A phenylalanine on one of the target's helices sat amid a cluster of binder side chains, drawn from the framework and all three binding loops (CDR1, CDR2 and CDR3). The target was a bacterial enoyl-CoA hydratase/isomerase family protein, and the binder was a 121-residue nanobody.

Target sequence: MSDDAVIISRKRDIATLRLNRPAKYNALNQDLLDRLHGAAAELAFDDDVRAVVLTGEGKAFCAGGDLKEINEDEPDQPGRAFWRLAGRFHEAVKELRAMAKPTIAAINGPAAGGGFSLALACDLRVMSDAAFLKIGYIANGLSIDGGGSFSLPRLVGMGRAMEIAFLDEKISAERALEIGLVNRVASADELDNVAHELANRLAEMPTGALGRAKRLFNASFQNTLERQLELEREAIAEAGNSDEGREGMNAFLEKREPQYR

Starting nanobody: EVKLVESGGGLVQPGGSLRLSCAASGRTDSISSSGWYRQTPGKQRDLVAGISNTGTAFYGDSVKGRFTISRDNTKNTVYLQMNSLKPEDTAVYYCAARALNPEFQSYDSYWGQGTQVTVSS

In silico complex, binder last:
Amino acid sequence: MSDDAVIISRKRDIATLRLNRPAKYNALNQDLLDRLHGAAAELAFDDDVRAVVLTGEGKAFCAGGDLKEINEDEPDQPGRAFWRLAGRFHEAVKELRAMAKPTIAAINGPAAGGGFSLALACDLRVMSDAAFLKIGYIANGLSIDGGGSFSLPRLVGMGRAMEIAFLDEKISAERALEIGLVNRVASADELDNVAHELANRLAEMPTGALGRAKRLFNASFQNTLERQLELEREAIAEAGNSDEGREGMNAFLEKREPQYR
Amino acid sequence: EVKLVESGGGLVQPGGSLRLSCAASGRTDSISSSGWYRQTPGKQRDLVAGISNTGTAFYGDSVKGRFTISRDNTKNTVYLQMNSLKPEDTAVYYCAARALNPEFQSYDSYWGQGTQVTVSS
Repeated sequence: MSDDAVIISRKRDIATLRLNRPAKYNALNQDLLDRLHGAAAELAFDDDVRAVVLTGEGKAFCAGGDLKEINEDEPDQPGRAFWRLAGRFHEAVKELRAMAKPTIAAINGPAAGGGFSLALACDLRVMSDAAFLKIGYIANGLSIDGGGSFSLPRLVGMGRAMEIAFLDEKISAERALEIGLVNRVASADELDNVAHELANRLAEMPTGALGRAKRLFNASFQNTLERQLELEREAIAEAGNSDEGREGMNAFLEKREPQYR
Repeated sequence: EVKLVESGGGLVQPGGSLRLSCAASGRTDSISSSGWYRQTPGKQRDLVAGISNTGTAFYGDSVKGRFTISRDNTKNTVYLQMNSLKPEDTAVYYCAARALNPEFQSYDSYWGQGTQVTVSS
């Protein structure tokens, strides 16, 4: 259990996914990525879990791809190793983006390359004031993966995304908050409390409604307005018939606080 | 889009074994993970076991060590081997799959019709 590359822990209806290769700065190898995807799938299946926090054990959040293992795997054709590893990485990213409950990255330390992309795969981000973000790929002659080229311009706009990717500067927690990369900043010793307070607030919300919003936002960048409006129409009709929708409407009409948790 | 058909349920004495099968058809290449839930009347479905498309298995606490999930990708079939069965394992067992919906960039859940497992003397 404590030697697994990814650890699940639960506190009531909130689960924490913890990257657990601290001696390697939580670098992404095949074992970690397979376990991350399996753990995310487990939490997606678990109806008792209402929110998920993703964080790293030790000094880093995630230093990116395990370049040493990639080089050892296919020293003469490293593109093959990158292809396989990115495929595994992208299964985990797809699950985090698609699960019908909120995900929060608690960025406890440096997040670089694939680690930066992984933090962006979550719905919300709380960042330690001792941490930094760094794109890292291009400075190593590599290419953005893990959904980073999708997420980054959608969070900060295309111009800032190009600047971040091309110049490869460290992004402080203060700067990340300013440009919309993260939602909250916390001191290193308060990070877990701030992330879990946010998770508790989300757990009070109607989880089905949060999942529908997440699904609609994910769809919006590839749809025409007319198609998106039809998806919205279907989603609100479904919400109106749900237990959560009935509770929300009844509470409003009765002038009381709704109860979803 | 994805259709799931369970088989292998039945009546068994305590301590016995059963093997459940779940055959998938339709858009099976879009499945990211599959699993088994069980439900007794009046209760919510409980996760029994799941397996990701990369082969990572996970189990509910009450079945860990007794049940094994596996898959055969050539047959698009997921199996649940249930050993050392107890009366508490009596339930309807449902196969579930999560499959990518490209229109929503999200996963949809698909469910089988269920198969009864009864453990009694």

Residues are numbered sequentially along each chain, without an antibody numbering scheme. That phenylalanine was target Phe45, and the binder met it with Ser33, Tyr37, Leu47, Phe58 and Arg98. All structures and binding outcomes here came from computer prediction, and none was measured.

Round one changed the binder by p.Ser33Arg, and predicted binding was severely impaired. The small CDR1 serine had rested against target Phe45, whereas the arginine variant could not be placed reliably on the target. A long, charged side chain probably had no room beside that ring.

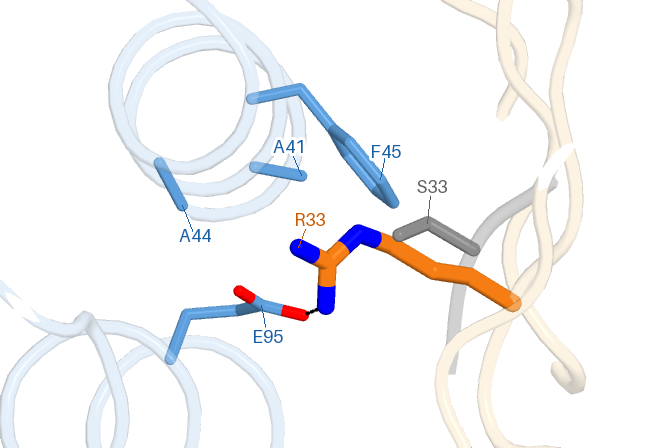
The p.Ser33Arg substitution, with the old side chain gray, the new one orange, and target Ala41, Ala44, Phe45 and Glu95 blue. Here and below, any dashes link polar atoms that lie close in one sampled model; the text follows the consensus of the predictions, so the two can differ.

Compared with the starting design, p.Ser33Leu produced looser predicted binding. Leucine often suits an aromatic neighbor such as target Phe45, yet serine's contact gave way to an uncertain binding arrangement. This suggested that bulk was a problem even without charge.

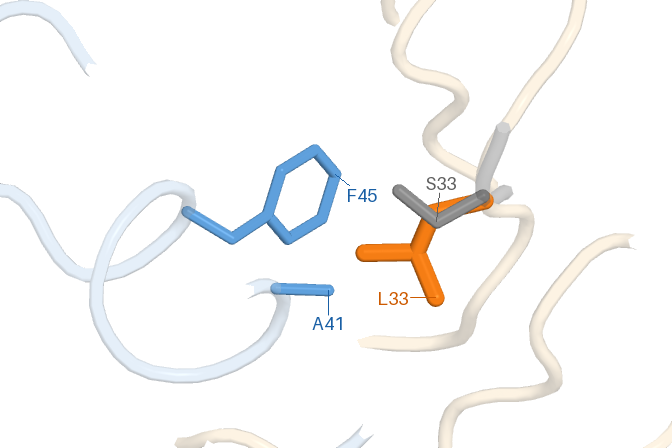
The p.Ser33Leu substitution beside target Ala41 and Phe45.

Modelled binding with p.Ser52Tyr worsened sharply. In CDR2, the serine had only grazed target His37 and Gly38, and with tyrosine no dependable complex emerged. Any gap against that helix was probably too small for a ring.

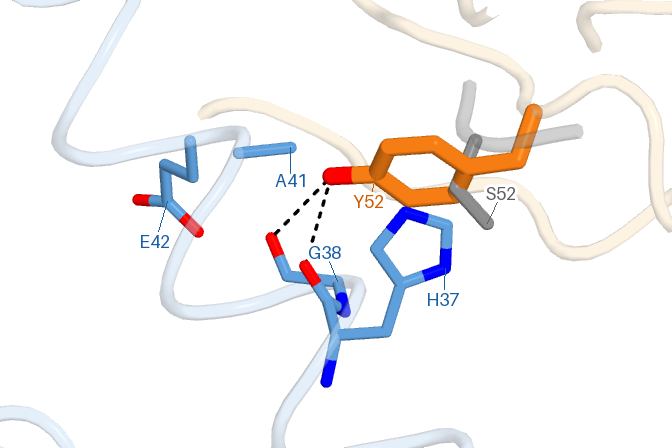
The p.Ser52Tyr substitution with target His37, Gly38, Ala41 and Glu42.

With p.Ser52Thr swapped in, the nanobody ended up a stronger predicted binder and became the current lead. Threonine settled against target His37, while binder Phe58 gained contact with target Gly38, and binder Arg98 with target Ala44. One extra methyl group plausibly filled a space that tyrosine had overfilled.

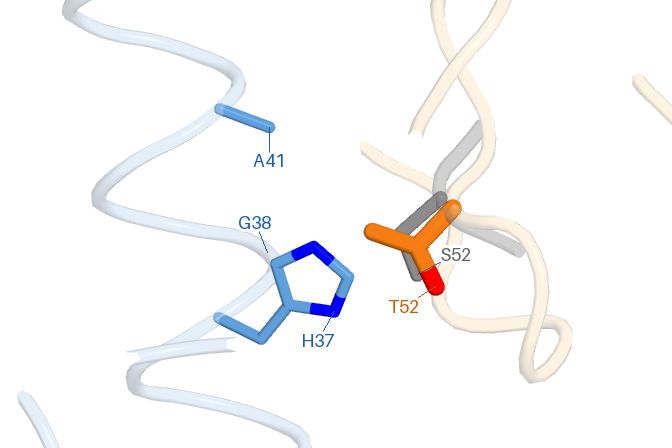
The p.Ser52Thr substitution near target His37, Gly38 and Ala41.

The next round brought p.Phe58His, and a large loss of predicted binding followed. This CDR2 phenylalanine had lain across target Gly38, Ala41, Glu42 and Phe45, but the histidine variant had no trustworthy placement. A smaller, more polar ring seemed a poor cover for this largely nonpolar patch.

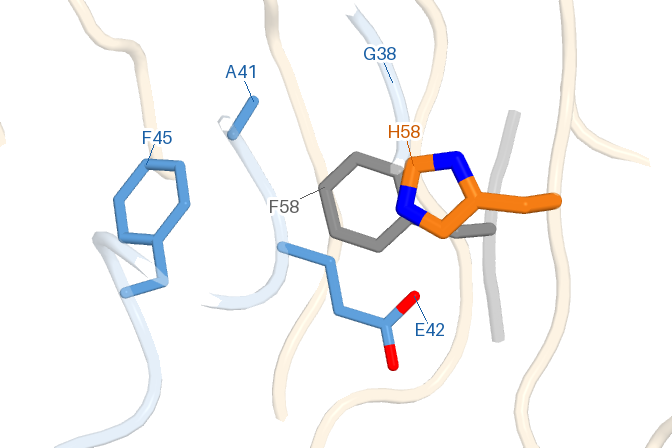
The p.Phe58His substitution with target Gly38, Ala41, Glu42 and Phe45.

Set against the current lead, p.Arg98Leu gave looser computed binding. The CDR3 arginine had touched target Ala44 and Phe45 and formed a salt bridge with Glu95. Leucine kept only the Phe45 contact, and binder Ser32 lost its hydrogen bond to target His37. A new hydrogen bond from binder Tyr107 to target Glu95 apparently could not make up for these losses.

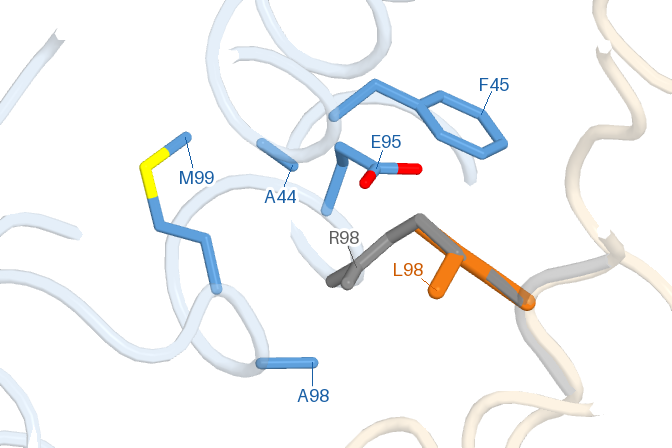
The p.Arg98Leu substitution among target Ala44, Phe45, Glu95, Ala98 and Met99.

Predicted binding with p.Leu100Tyr improved, and the substitution joined the current lead. Leucine had only brushed target Lys94, whereas tyrosine lay against it, as aromatic rings often do along lysine's carbon chain. Elsewhere, binder Gln105 gained contact with target Asn218, and binder Tyr107 hydrogen-bonded to the backbone of target Glu95. However, the Phe58 and Arg98 contacts gained in round four disappeared, as did a salt bridge from binder Asp108 to target Arg215, leaving the cause of the gain unclear.

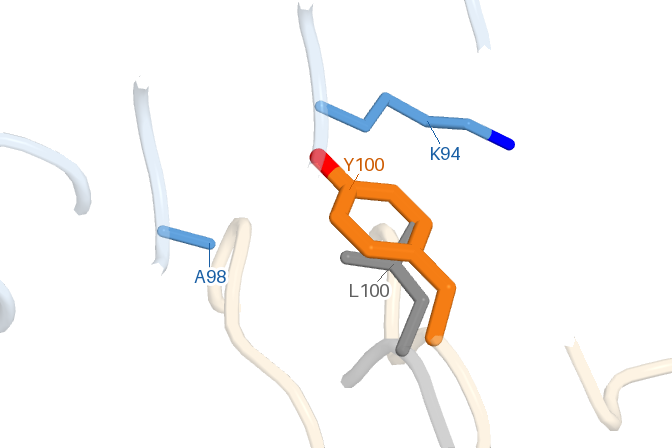
The p.Leu100Tyr substitution beside target Lys94 and Ala98.

Swapping in p.Ser33Pro left a weaker predicted binder. Proline kept serine's contact with target Phe45 and added Ala41, but binder Ser32 lost its hydrogen bonds to target His37 and Glu91, and binder Tyr107 lost its bond to the target Glu95 backbone. Proline's rigid backbone may have bent CDR1 out of position.

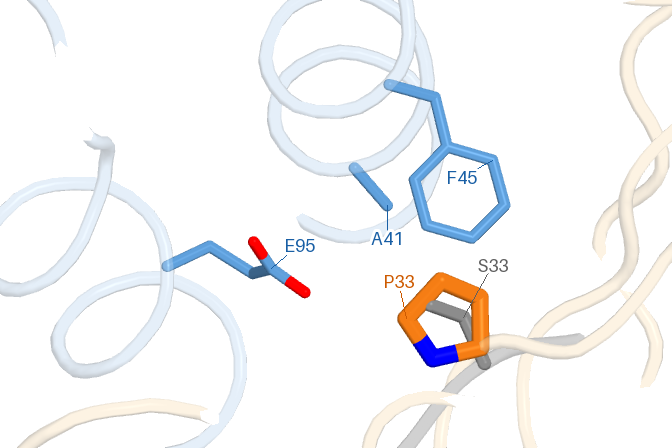
The p.Ser33Pro substitution with target Ala41, Phe45 and Glu95.

The binder was next changed by p.Tyr107Phe, with no net effect on predicted binding. Phenylalanine covered target Lys94, Glu95 and Ala98 just as tyrosine had, but lacked the hydrogen bond to the Glu95 backbone. The hydroxyl therefore looked dispensable, although the current lead kept tyrosine.

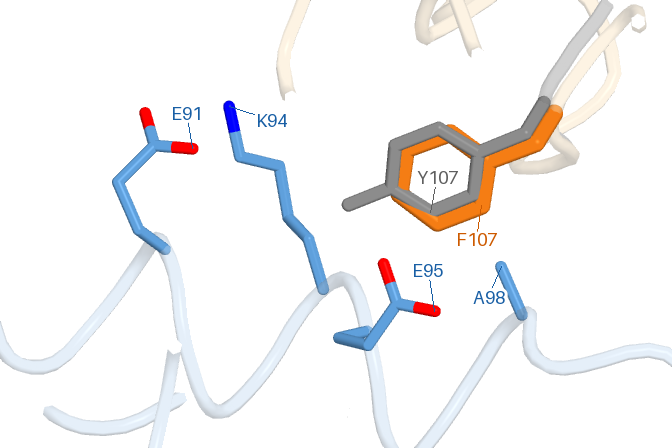
The p.Tyr107Phe substitution near target Glu91, Lys94, Glu95 and Ala98.

Relative to the current lead, p.Phe58Tyr produced looser modelled binding. The ring kept target Glu42 but traded Ala41 and Phe45 for Gly38. Binder Leu47 also left target Phe45, and binder Tyr37 and Thr56 lost their hydrogen bonds to the target backbone. The added hydroxyl seemed to shift the interface, and new contacts, including binder Ser109 against target Phe45, did not compensate.

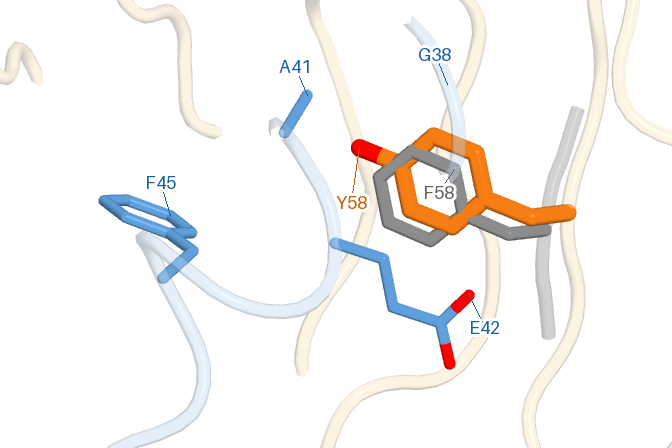
The p.Phe58Tyr substitution with target Gly38, Ala41, Glu42 and Phe45.

Computed binding with p.Ser34Thr improved, and this variant became the current lead. Both serine and threonine only skimmed target Phe45, so the contacts did not explain the gain. Threonine's branched side chain may have steadied the base of CDR1.

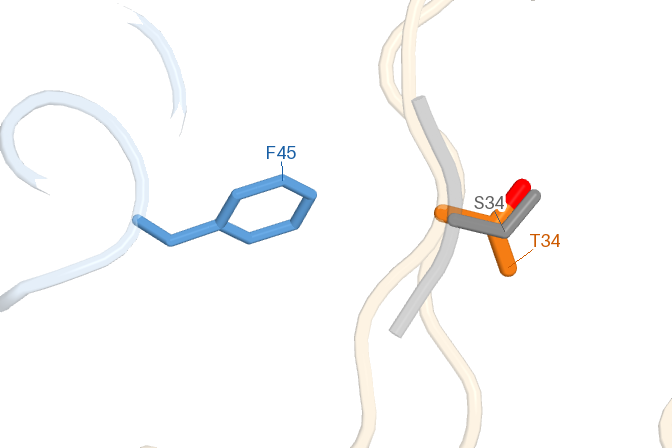
The p.Ser34Thr substitution beside target Phe45.

With p.Tyr100Ala swapped in, the nanobody was predicted to bind much like the current lead, so tyrosine stayed. Alanine gave up target Lys94 and found no lasting partner. Binder Tyr107 traded its hydrogen bonds with target Glu95 for one from its own backbone to target Arg215, while binder Arg98 settled against Glu95. The earlier gain at position 100 may thus have owed more to removing leucine than to adding a ring.

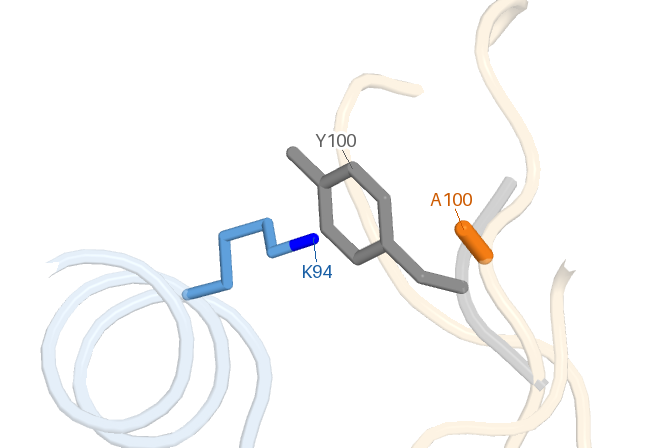
The p.Tyr100Ala substitution beside target Lys94.

Another round introduced p.Thr56Lys, and what followed was a steep drop in predicted binding. Threonine had hydrogen-bonded to the backbone of target Asp34 and rested on Gly38. Lysine still touched Gly38, but lost that bond and pressed against target Arg35, where the neighboring positive charges probably repelled each other.

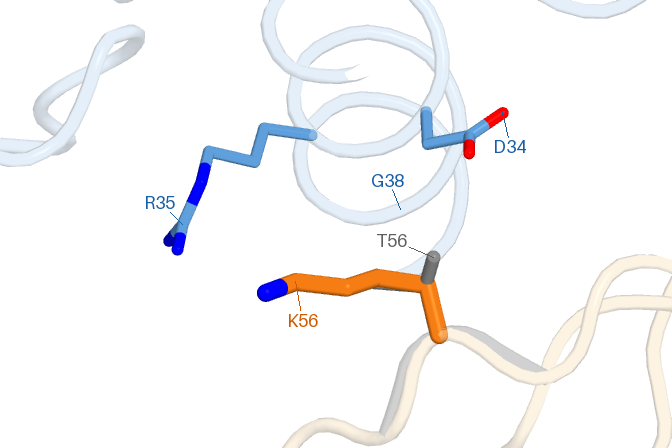
The p.Thr56Lys substitution with target Asp34, Arg35 and Gly38.

Compared with the current lead, p.Thr54Ile yielded about equivalent predicted binding and was not kept. Isoleucine retained threonine's contact with target Arg88 and also reached Asp34. That extra packing may have been offset elsewhere, since binder Ser32 and Thr56 lost hydrogen bonds to target Glu91 and Asp34, respectively, and binder Glu103 lost its salt bridge to target Arg227.

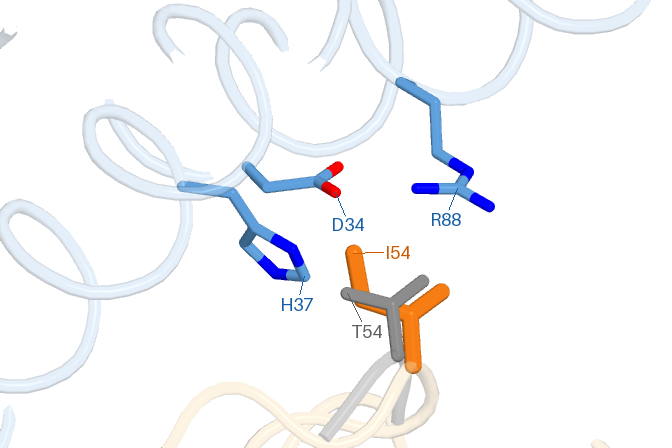
The p.Thr54Ile substitution near target Asp34, His37 and Arg88.

Modelled binding with p.Gln105Leu held steady, and glutamine stayed. Glutamine had leaned on target Phe150, while leucine touched Asn218 and Gln222 as well. Binder Tyr107 lost a hydrogen bond to target Glu95, perhaps cancelling any benefit from the broader contact.

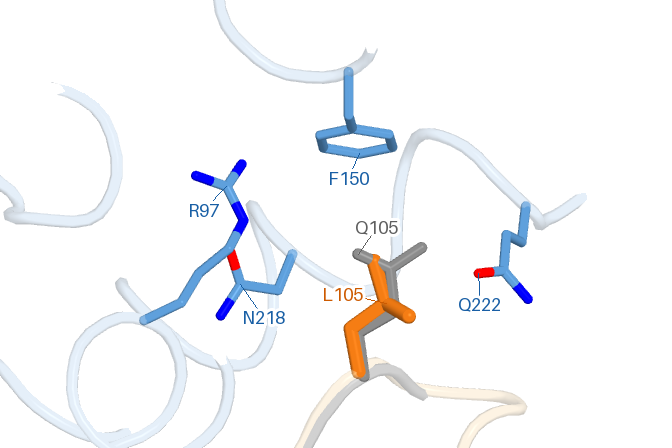
The p.Gln105Leu substitution among target Arg97, Phe150, Asn218 and Gln222.

Swapping in p.Ala96Glu made a far weaker predicted binder. Alanine, at the base of CDR3, had been just within reach of target Phe45, and the glutamate variant had no reliable docked position. Crowding a charged group beside that ring was a likely cause.

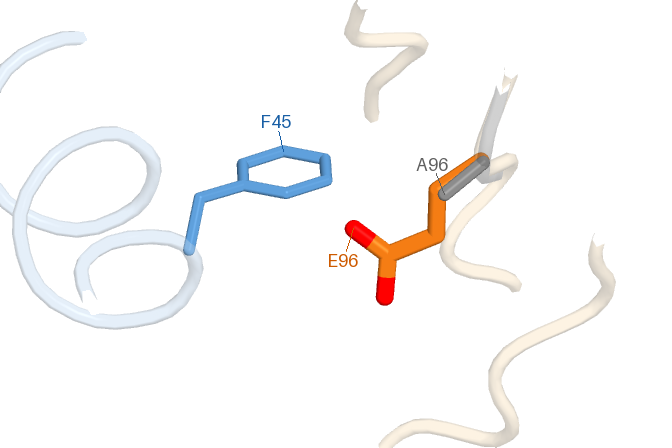
The p.Ala96Glu variant laid onto the earlier design's pose, beside target Phe45.

The best design overall was p.Ser34Thr + p.Ser52Thr + p.Leu100Tyr, which was predicted to bind far better than the start and had a confidently modelled interface.

Final nanobody: EVKLVESGGGLVQPGGSLRLSCAASGRTDSISSTGWYRQTPGKQRDLVAGITNTGTAFYGDSVKGRFTISRDNTKNTVYLQMNSLKPEDTAVYYCAARAYNPEFQSYDSYWGQGTQVTVSS

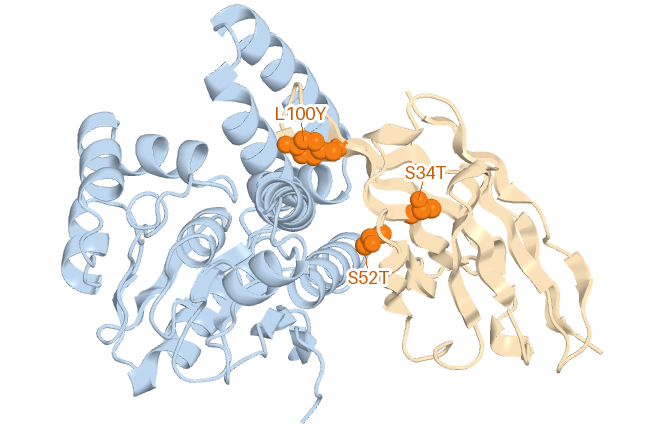
The whole final complex, with the target pale blue, the binder pale orange, and side chains that differ from the start as orange spheres.

Taken together, the predictions favored a close fit around target Phe45, supplied by binder Ser33, Tyr37, Leu47, Phe58 and Arg98. Phenylalanine at binder position 58 outperformed both more polar rings, and arginine at 98 offered a charge to pair with target Glu95. Small residues suited the nearby binder positions: serine at 33, alanine at 96, and threonine at 34, 52 and 56.

Farther along CDR3, the predictions were more tolerant. Either tyrosine or phenylalanine at 107 covered target Lys94, Glu95 and Ala98, while binder position 100 accepted tyrosine or alanine, and 105 glutamine or leucine. In CDR2, position 54 likewise took threonine or isoleucine. The predictions argued against bulk or proline at 33, a large ring at 52, a negative charge at 96, and a positive charge at 56 facing target Arg35.